# An antibody Fv modelled against a DUF1330 protein

The target is a DUF1330 domain-containing protein from Hyphomicrobiales, possibly a single domain of it.

Target sequence: MPKAYWVVTYRSVTNPAAWEAYAKLAKPAIAEAGGRFLALTQPAKVYESGMNQRVVLVEFDNLEKAIACHDTPGYAAALKALGTGNVERDLRIVEGAA

Starting Fv, heavy and light variable domains: VH: QVQLQQSGPELVRPGASVKMSCKASGYNFKYGVLHWVKQRPGQALEWIGMIFPRSGEETLNQKFRGKATLNVDKSSNTAYMQLSSLTSEDSAVYYCARLGKGALYWGQGTTLTVSS VL: DIQMTQSPASLSASVGETVTITCRASENIGYALTWYQQKQGKSPQLLVYNADDLEEGVPSRFSGSGSGTQFSLKINSLQPEDFGGYFCQHSTLKATTFGGGTKLEVK

Computed backbone of the complex, before any changes:
Amino acid sequence: MPKAYWVVTYRSVTNPAAWEAYAKLAKPAIAEAGGRFLALTQPAKVYESGMNQRVVLVEFDNLEKAIACHDTPGYAAALKALGTGNVERDLRIVEGAA
Amino acid sequence: QVQLQQSGPELVRPGASVKMSCKASGYNFKYGVLHWVKQRPGQALEWIGMIFPRSGEETLNQKFRGKATLNVDKSSNTAYMQLSSLTSEDSAVYYCARLGKGALYWGQGTTLTVSS
Amino acid sequence: DIQMTQSPASLSASVGETVTITCRASENIGYALTWYQQKQGKSPQLLVYNADDLEEGVPSRFSGSGSGTQFSLKINSLQPEDFGGYFCQHSTLKATTFGGGTKLEVK
Repeated sequence: MPKAYWVVTYRSVTNPAAWEAYAKLAKPAIAEAGGRFLALTQPAKVYESGMNQRVVLVEFDNLEKAIACHDTPGYAAALKALGTGNVERDLRIVEGAA
Repeated sequence: QVQLQQSGPELVRPGASVKMSCKASGYNFKYGVLHWVKQRPGQALEWIGMIFPRSGEETLNQKFRGKATLNVDKSSNTAYMQLSSLTSEDSAVYYCARLGKGALYWGQGTTLTVSS
Repeated sequence: DIQMTQSPASLSASVGETVTITCRASENIGYALTWYQQKQGKSPQLLVYNADDLEEGVPSRFSGSGSGTQFSLKINSLQPEDFGGYFCQHSTLKATTFGGGTKLEVK
């Protein structure tokens, strides 16, 4: 089965403390669900409509596990800690090429 | 509307096996982790295990290894659990439940009675 | 393995009273605690997720609280339909654990 990925691009982080609280819960929840961080960093270079904001790539063994991770209580708790209005981001779950 | 429709009650003899079903609708079955749970009369819930429908990968509570087997039929959006070597201890209500948004969403249960 | 300890196991109360049920996790689980109601002969129904987020359609007399290892479910001004079973739950993609349950009975 192909690998699968969380592709997360941030547009803004207006409350960094909320993001840090989220990350403390999200990282272990993602790891427990079998996610492996491939990137968690600022872009090295930005083109076109790209933004100089954090990019996160997480790899999973398959699409089911990538989707299930988002539905776990552990990740739901991380989202609660993040709250609303504290970041603007795009989170997409995709299946990799074979 | 997410629904989990479980098969009807079963009355079986000790030593037999039984297979019960859980038909899902209202969500993408292939991507919903599905759990099985046992509840004896007047007792707490016991987690049996879970199955990833697309791959068929199961994770069982150690207590139920050798007792329970989990399967799915993706074409009919139906999960199955088989219980083997039945004893009176297996008499219970069995629930299937879907993981979604940090919680479980439950079917109506299947009553199993194991009687001499 | 995370263990959930729920108390009390049994509780008698009258309509109109306020009751509190507690769950303790054997290790820090943040807000990852879910509460369910189970009326006799019925499947569990979601009440509260994320420790204190009320599910759509659940009456506001129900409230959850806590984080880390200590959690509570409070029912204000009990109604006749509130008598039955209650339990907490925590799960990961490796295991699911339930509290032992609380039977709420009319006095």

The site is mostly helical, comprising target residues from Leu25 to Ala33 and from Leu63 to Lys80, with Met1 and the strand residue Glu95 at one edge. Numbering is sequential along each chain rather than by an antibody scheme. Binder residues are marked heavy-chain or light-chain; their contact partners belong to the target.

All structures and binding outcomes are computational estimates, and none has been measured. Each step is compared with the best design so far, called the working design.

## The light-chain loops and the helical face

Step 1 combines heavy-chain S55D with light-chain A32F. Ser55 hydrogen-bonds to Glu64, and Ala32 rests on Pro73. The pair is likely a large setback, and no reliable complex is predicted. Aspartate could repel Glu64, or phenylalanine could crowd Pro73, but without a trustworthy pose neither idea can be checked.

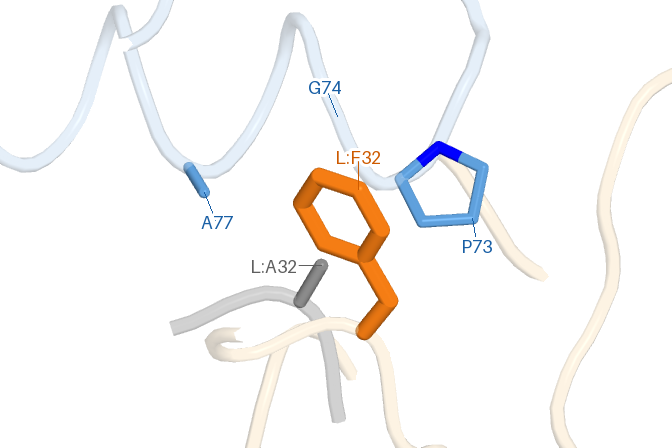
Light-chain A32F near Pro73, Gly74 and Ala77, with the old side chain gray, the new one orange and target residues blue. Each close-up shows one of several predicted models, with close polar atoms joined by dashes; the discussion ignores those that don't recur across predictions.

Step 2 makes light-chain A32V and D52R, replacing the alanine on Pro73 and an aspartate that forms a salt bridge with Lys80. This variant is a keeper, predicted to bind better, and becomes the working design. Val32 covers both Pro73 and Gly74, while Arg52 has no stable partner. A modestly larger nonpolar group plausibly fills space beside the glycine, although the changes are not separated.

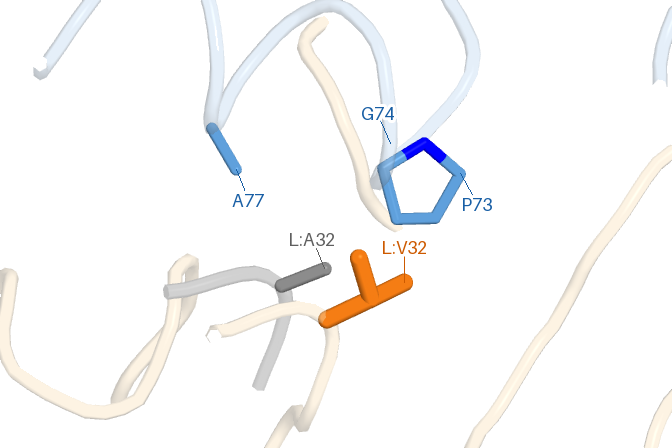
Light-chain A32V near target Pro73, Gly74 and Ala77.

Step 3 pairs heavy-chain G100P, at a position grazing Asp71, with light-chain L93S, where leucine lies against Ala33, Ala68 and Thr72. Introduced into the working design, they produce a predicted loss in binding. Ser93 hydrogen-bonds to Glu32 but gives up Ala68 and Thr72. Pro100 still only grazes Asp71, and neighboring heavy-chain Leu99 loses its packing. The new polar bonds apparently do not repay the lost nonpolar contact.

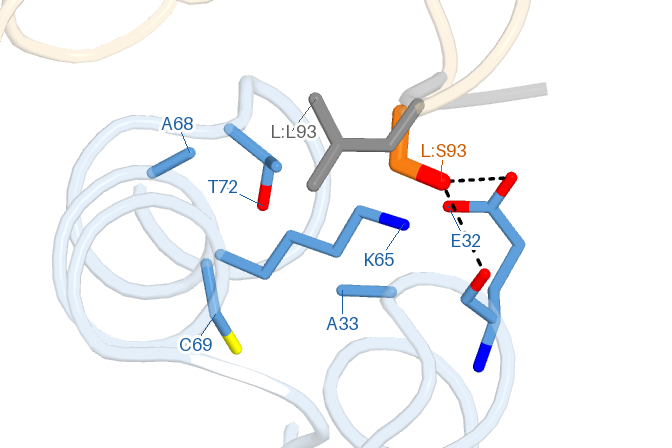
Light-chain L93S near target Glu32, Ala33, Ala68 and Thr72.

Step 4 introduces light-chain S91A and T92K. Ser91 brushes Pro73, and Thr92 contacts Glu32. In summary, the predicted effect is neutral, and neither change is retained. Ala91 remains marginal, while Lys92 forms a salt bridge with Glu32. Light-chain Lys94 now sits near the target's Lys65, and that repulsion may offset the new attraction.

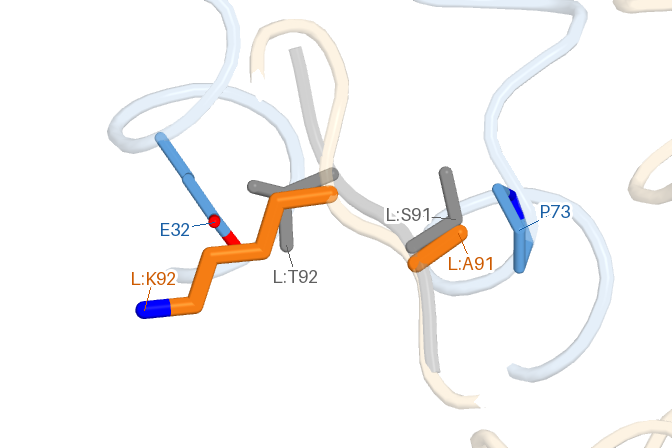
Light-chain T92K and S91A near target Glu32 and Pro73.

Step 5 joins heavy-chain Y31W to light-chain L93I. Tyr31 covers Leu63 and Ile67, and Leu93 spans Ala33, Ala68 and Thr72. With both in place, the binder plausibly binds worse in the model. Trp31 adds contact with Glu64, but Ile93 misses Ala68. Isoleucine branches nearer the backbone than leucine, so shape may matter here as well as hydrophobicity.

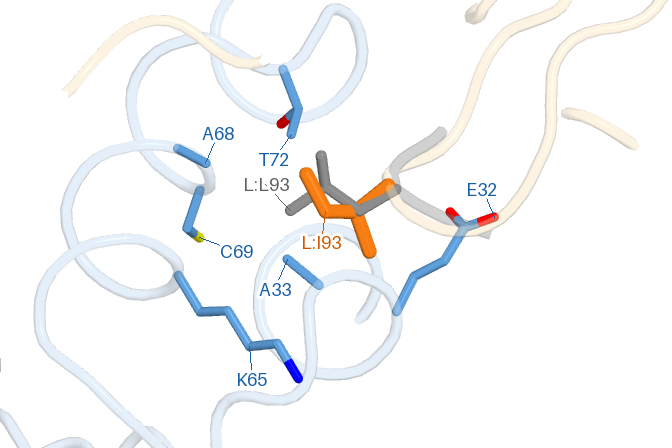
Light-chain L93I near target Ala33, Ala68 and Thr72.

## Asp71 to Pro73 and the flanking helices

Step 6 makes heavy-chain L99I and light-chain N50Y. Leu99 lies on Asp71 and Thr72; Asn50 contacts Ala76 and Ala77 and hydrogen-bonds to the Ala77 backbone. The variant is predicted to underperform the working design. Ile99 only skims Asp71 and Pro73, and Tyr50 touches Ala77 without the hydrogen bond. Either loss could be responsible.

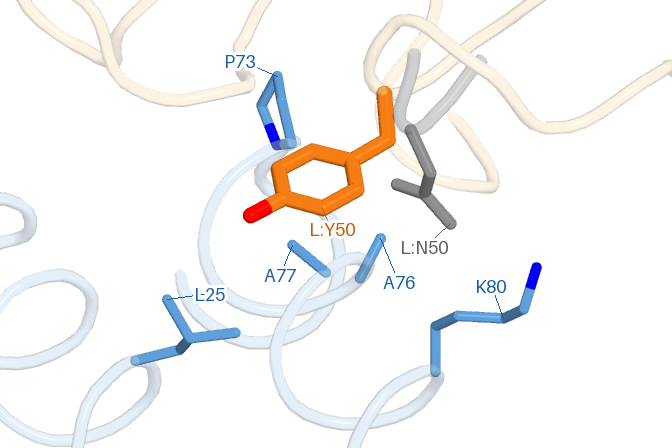
Light-chain N50Y near target Ala76, Ala77 and Lys80.

Step 7 introduces heavy-chain Y31K and G100R, replacing the ring on Leu63 and Ile67 and the glycine at the edge of Asp71. The pair is likely a setback for modelled binding. Lys31 reaches only Ile67, Arg100 makes no salt bridge with Asp71, and heavy-chain Leu99 loses Thr72. A flexible, charged side chain is probably a poor cover for the two nonpolar residues.

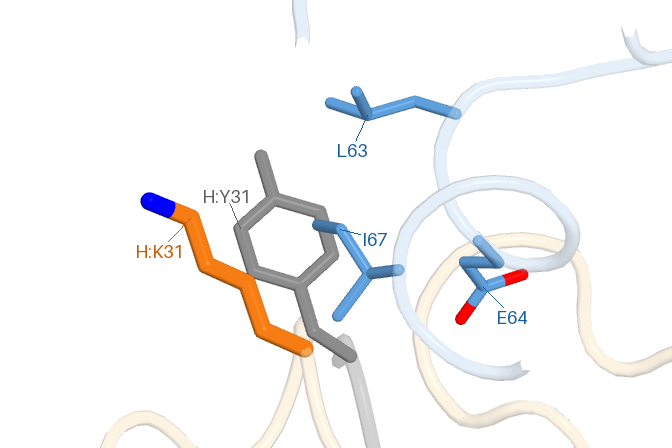
Heavy-chain Y31K near target Leu63, Glu64 and Ile67.

Step 8 combines heavy-chain P53I with light-chain L93E. Pro53 hardly reaches Glu64, whereas Leu93 occupies the Ala33, Ala68 and Thr72 patch. This variant is dropped, with far worse predicted binding and no dependable pose. Glutamate would put a charge on a largely nonpolar patch near Glu32, and removing proline could also reshape CDR-H2.

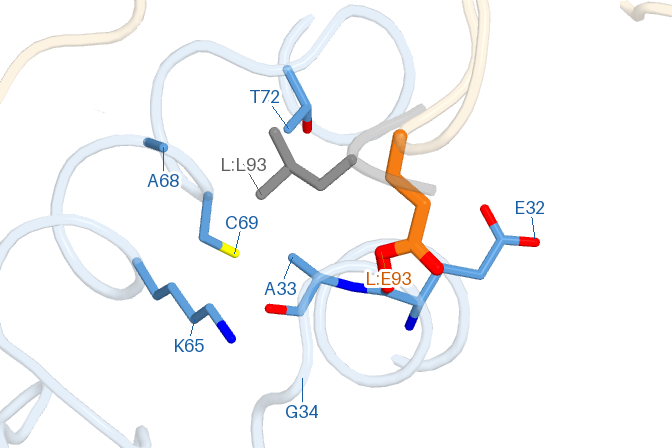
Light-chain L93E near target Glu32, Ala33, Ala68 and Thr72.

Step 9 makes heavy-chain L99Y and light-chain K94T. Leu99 contacts Asp71 and Thr72, and Lys94 leans on Glu32. Together the changes produce a loss in computed binding. Tyr99 meets Pro73 instead of leucine's partners, and Thr94 largely withdraws from Glu32. The ring may fit poorly where leucine sits, though the lost lysine contact could contribute.

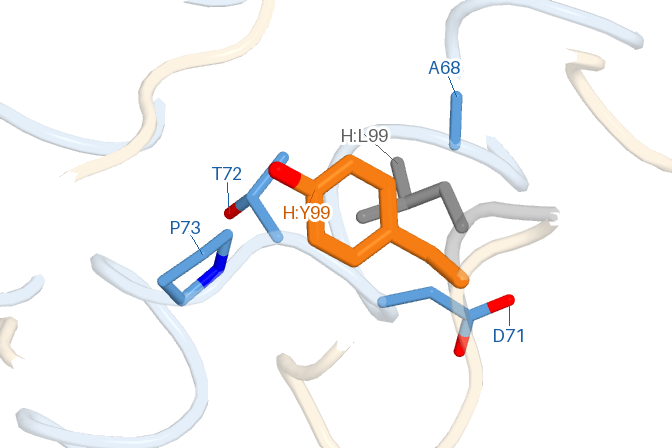
Heavy-chain L99Y near target Asp71, Thr72 and Pro73.

## The charged edges and the central loop

Step 10 introduces heavy-chain R54I and K101I. Arg54 contacts Met1 and Glu64, makes a backbone hydrogen bond to Glu64 and pairs with Glu95; Lys101 grazes Asp71. The predicted result is neutral, so the working design stands. Ile54 preserves everything except the salt bridge, and Ile101 stays peripheral. This suggests that the Glu95 pairing is dispensable when packing and the backbone bond remain.

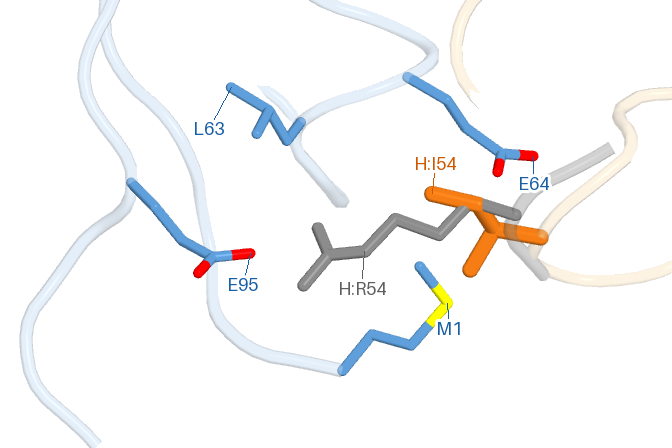
Heavy-chain R54I near target Met1, Glu64 and Glu95.

Step 11 pairs light-chain T92K with A95S. Thr92 touches Glu32, and Ala95 has no persistent contact. The binder plausibly binds about the same in the model, and neither change is kept. Ser95 finds no partner. As in step 4, Lys92 bridges to Glu32 while light-chain Lys94 approaches Lys65, so attraction and repulsion may again cancel.

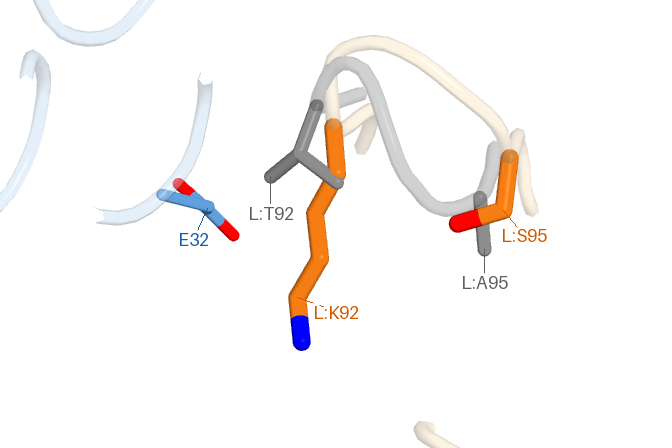
Light-chain T92K and A95S with target Glu32.

Step 12 makes heavy-chain P53T and L99W, changing the proline at the fringe of Glu64 and the leucine on Asp71 and Thr72. With these in place, the binder is expected to fall far below the working design, and no credible pose emerges. Tryptophan may be too bulky here. However, both replacements of Pro53 accompany a large loss, so loop distortion is also plausible.

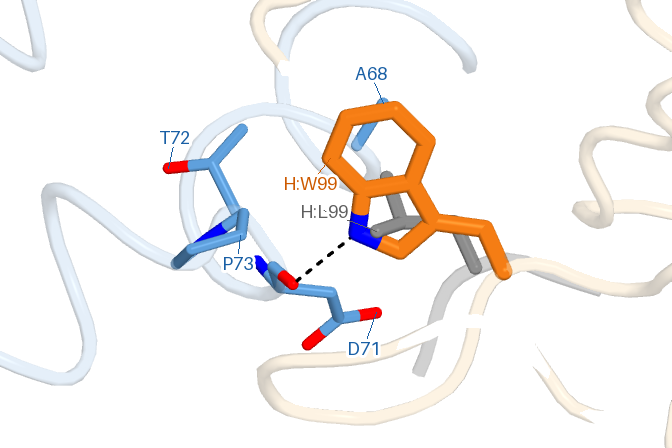
Heavy-chain L99W near target Asp71, Thr72 and Pro73.

Step 13 introduces heavy-chain F52L and R54Q. Phe52 lies across Glu64 and Lys65, and Arg54 engages Met1, Glu64 and Glu95. The pair is likely a setback in predicted binding. Leu52 keeps both partners, while Gln54 retains Glu64 but loses Met1 and Glu95. Since step 10 tolerates losing Glu95, the missing Met1 contact or the smaller surface of Leu52 is the likelier cause.

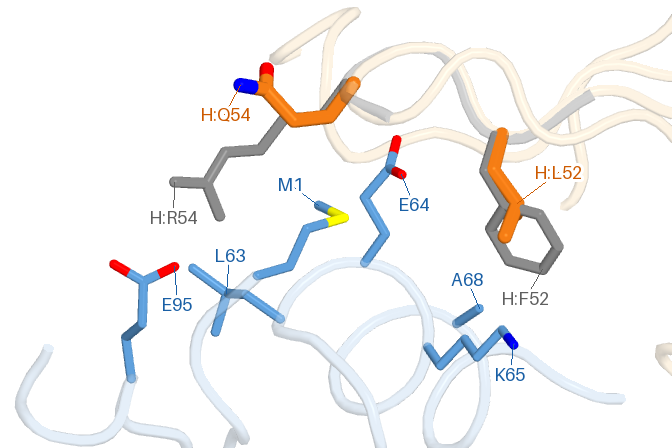
Heavy-chain R54Q and F52L near target Met1, Glu64, Lys65 and Glu95.

## CDR-H3 and the interface rim

Step 14 combines heavy-chain K101D with light-chain Y31I. Lys101 skims Asp71, and this tyrosine now makes only glancing contact with Leu25 and Ala77. The variant is predicted to bind better and becomes the working design. Ile31 settles against Ala77, a plausible match for a compact aliphatic group. Yet Asp101 lies near the like-charged Asp71, heavy-chain Leu99 loses Thr72 and light-chain Asn50 loses Ala76, so the contacts explain the gain only partly.

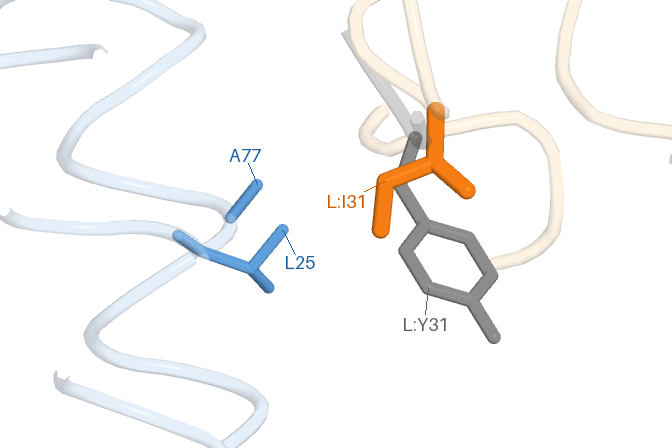
Light-chain Y31I near target Leu25 and Ala77.

Step 15 makes heavy-chain Y31N and D101E, replacing the tyrosine on Leu63 and Ile67 and the aspartate beside Asp71. Introduced into the working design, they lower predicted binding. Glu101 gains a backbone hydrogen bond to Asp71, but Asn31 loses Leu63, and heavy-chain Arg54 parts from Glu95. As with lysine earlier, incomplete cover of the nonpolar patch is a likely cost.

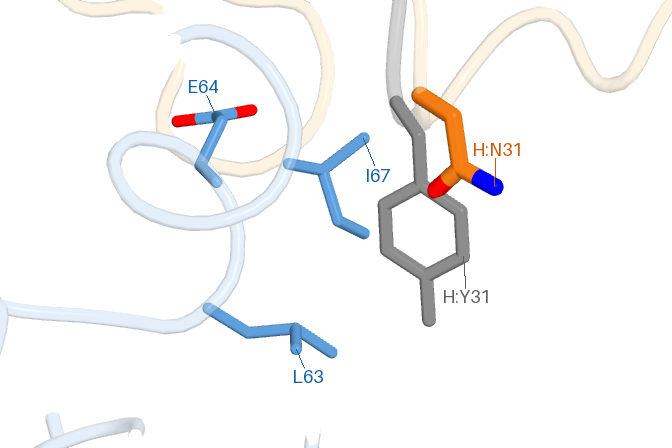
Heavy-chain Y31N near target Leu63, Glu64 and Ile67.

Step 16 pairs heavy-chain L99I with A103S. Leu99 rests on Asp71, which Ala103 just reaches. The computed outcome is a setback. Ile99 shifts to Pro73, and Ser103 has no lasting contact. Isoleucine again fails to reproduce leucine's packing on Asp71, which may account for the loss.

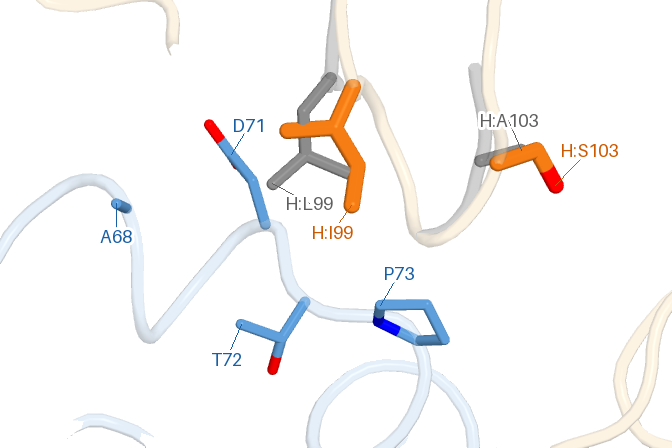
Heavy-chain L99I and A103S near target Asp71, Thr72 and Pro73.

Step 17 introduces light-chain G30K and R52D, the latter restoring the starting residue. Neither Gly30 nor Arg52 has a stable target contact. The binder plausibly binds better in the model, and both changes are carried forward. Lys30 lies along Leu25, presumably using its hydrocarbon stem, and Asp52 recovers the Lys80 salt bridge. Light-chain Asn50 also gains contact with Lys80 and a hydrogen bond to the Ala76 backbone. Both added packing and charge pairing may help.

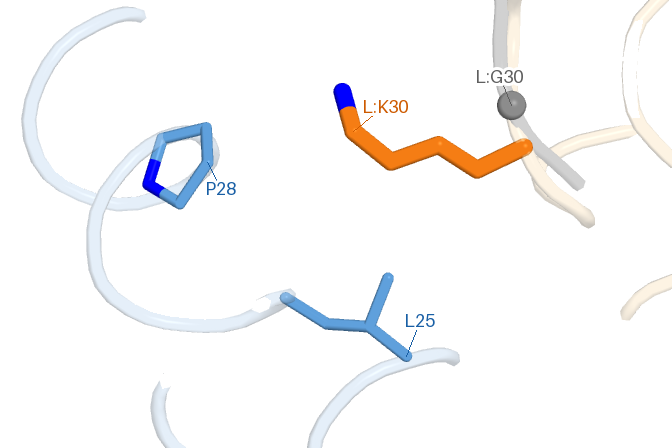
Light-chain G30K near target Leu25 and Pro28.

Step 18 joins heavy-chain A103V to light-chain T92K. Ala103 and Thr92 only brush Asp71 and Glu32, respectively. The variant is predicted to outperform the working design and replaces it. Lys92 lies against Glu32 without a salt bridge, and Val103 remains marginal. Heavy-chain Asp101 gains a backbone hydrogen bond to Asp71, and light-chain Ser91 meets Pro73, although light-chain Asn50 loses its Ala76 bond and Lys94 nears Lys65. Because T92K appears in two neutral pairs, the gain may reflect Val103 or a subtle reseating of the altered loops.

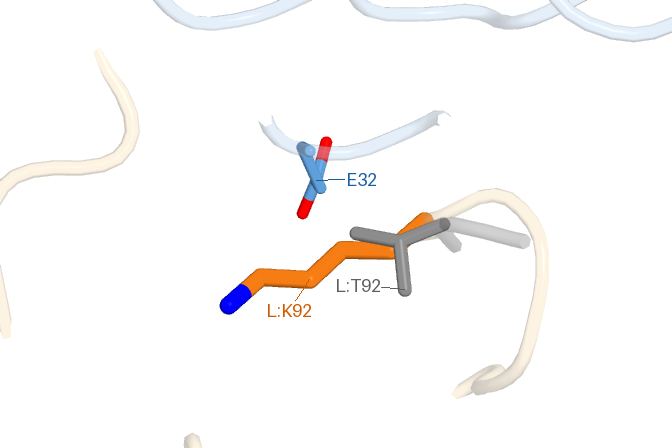
Light-chain T92K near target Glu32.

## The complex and the target's preferences

The design from step 18 is the best overall, with a confidently modelled interface and far better predicted binding than the start. It carries heavy-chain K101D and A103V and light-chain G30K, Y31I, A32V and T92K.

Final Fv: VH: QVQLQQSGPELVRPGASVKMSCKASGYNFKYGVLHWVKQRPGQALEWIGMIFPRSGEETLNQKFRGKATLNVDKSSNTAYMQLSSLTSEDSAVYYCARLGDGVLYWGQGTTLTVSS VL: DIQMTQSPASLSASVGETVTITCRASENIKIVLTWYQQKQGKSPQLLVYNADDLEEGVPSRFSGSGSGTQFSLKINSLQPEDFGGYFCQHSKLKATTFGGGTKLEVK

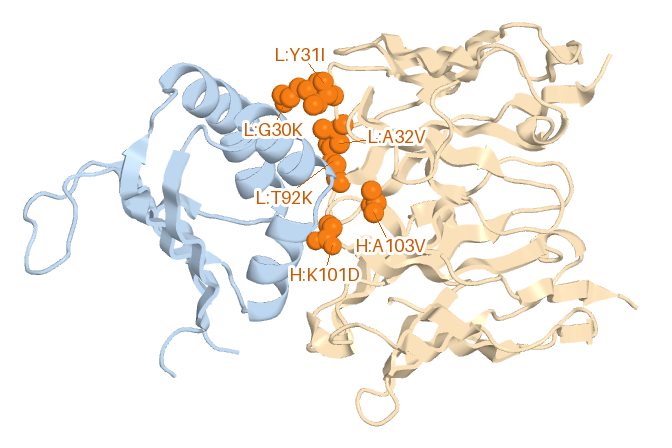
The final complex, with the target pale blue, the binder pale orange and side chains that differ from the start as orange spheres.

Since changes come in pairs, preferences at single positions are inferences. The predictions favor closely fitted nonpolar side chains: light-chain Leu93 on Ala33, Ala68 and Thr72, heavy-chain Leu99 on Asp71 and Pro73, and heavy-chain Tyr31 on Leu63 and Ile67. Every variant replacing one of these fares worse. Compact aliphatic groups are favored at light-chain positions 31, on Ala77, and 32, on Pro73 and Gly74, with the long light-chain Lys30 reaching Leu25.

Polar contacts frame this packing. In the favored model, light-chain Asn50, Asp52 and Asp53 surround Lys80, and heavy-chain Gly102 bonds backbone to backbone with Asp71. Heavy-chain Phe52, Ser55 and Glu57 supply an aromatic face, hydrogen bonds and a negative charge for Glu64 and Lys65. Heavy-chain position 54 appears to need reach to Met1 more than a positive charge.

The predictions disfavor large rings at heavy-chain position 99 and light-chain position 32, polar replacements on the nonpolar patches, and, less certainly, removal of heavy-chain Pro53. They also give little reason to trade well-fitted packing for an extra hydrogen bond, or to expect a gain from a salt bridge to Glu32 alone.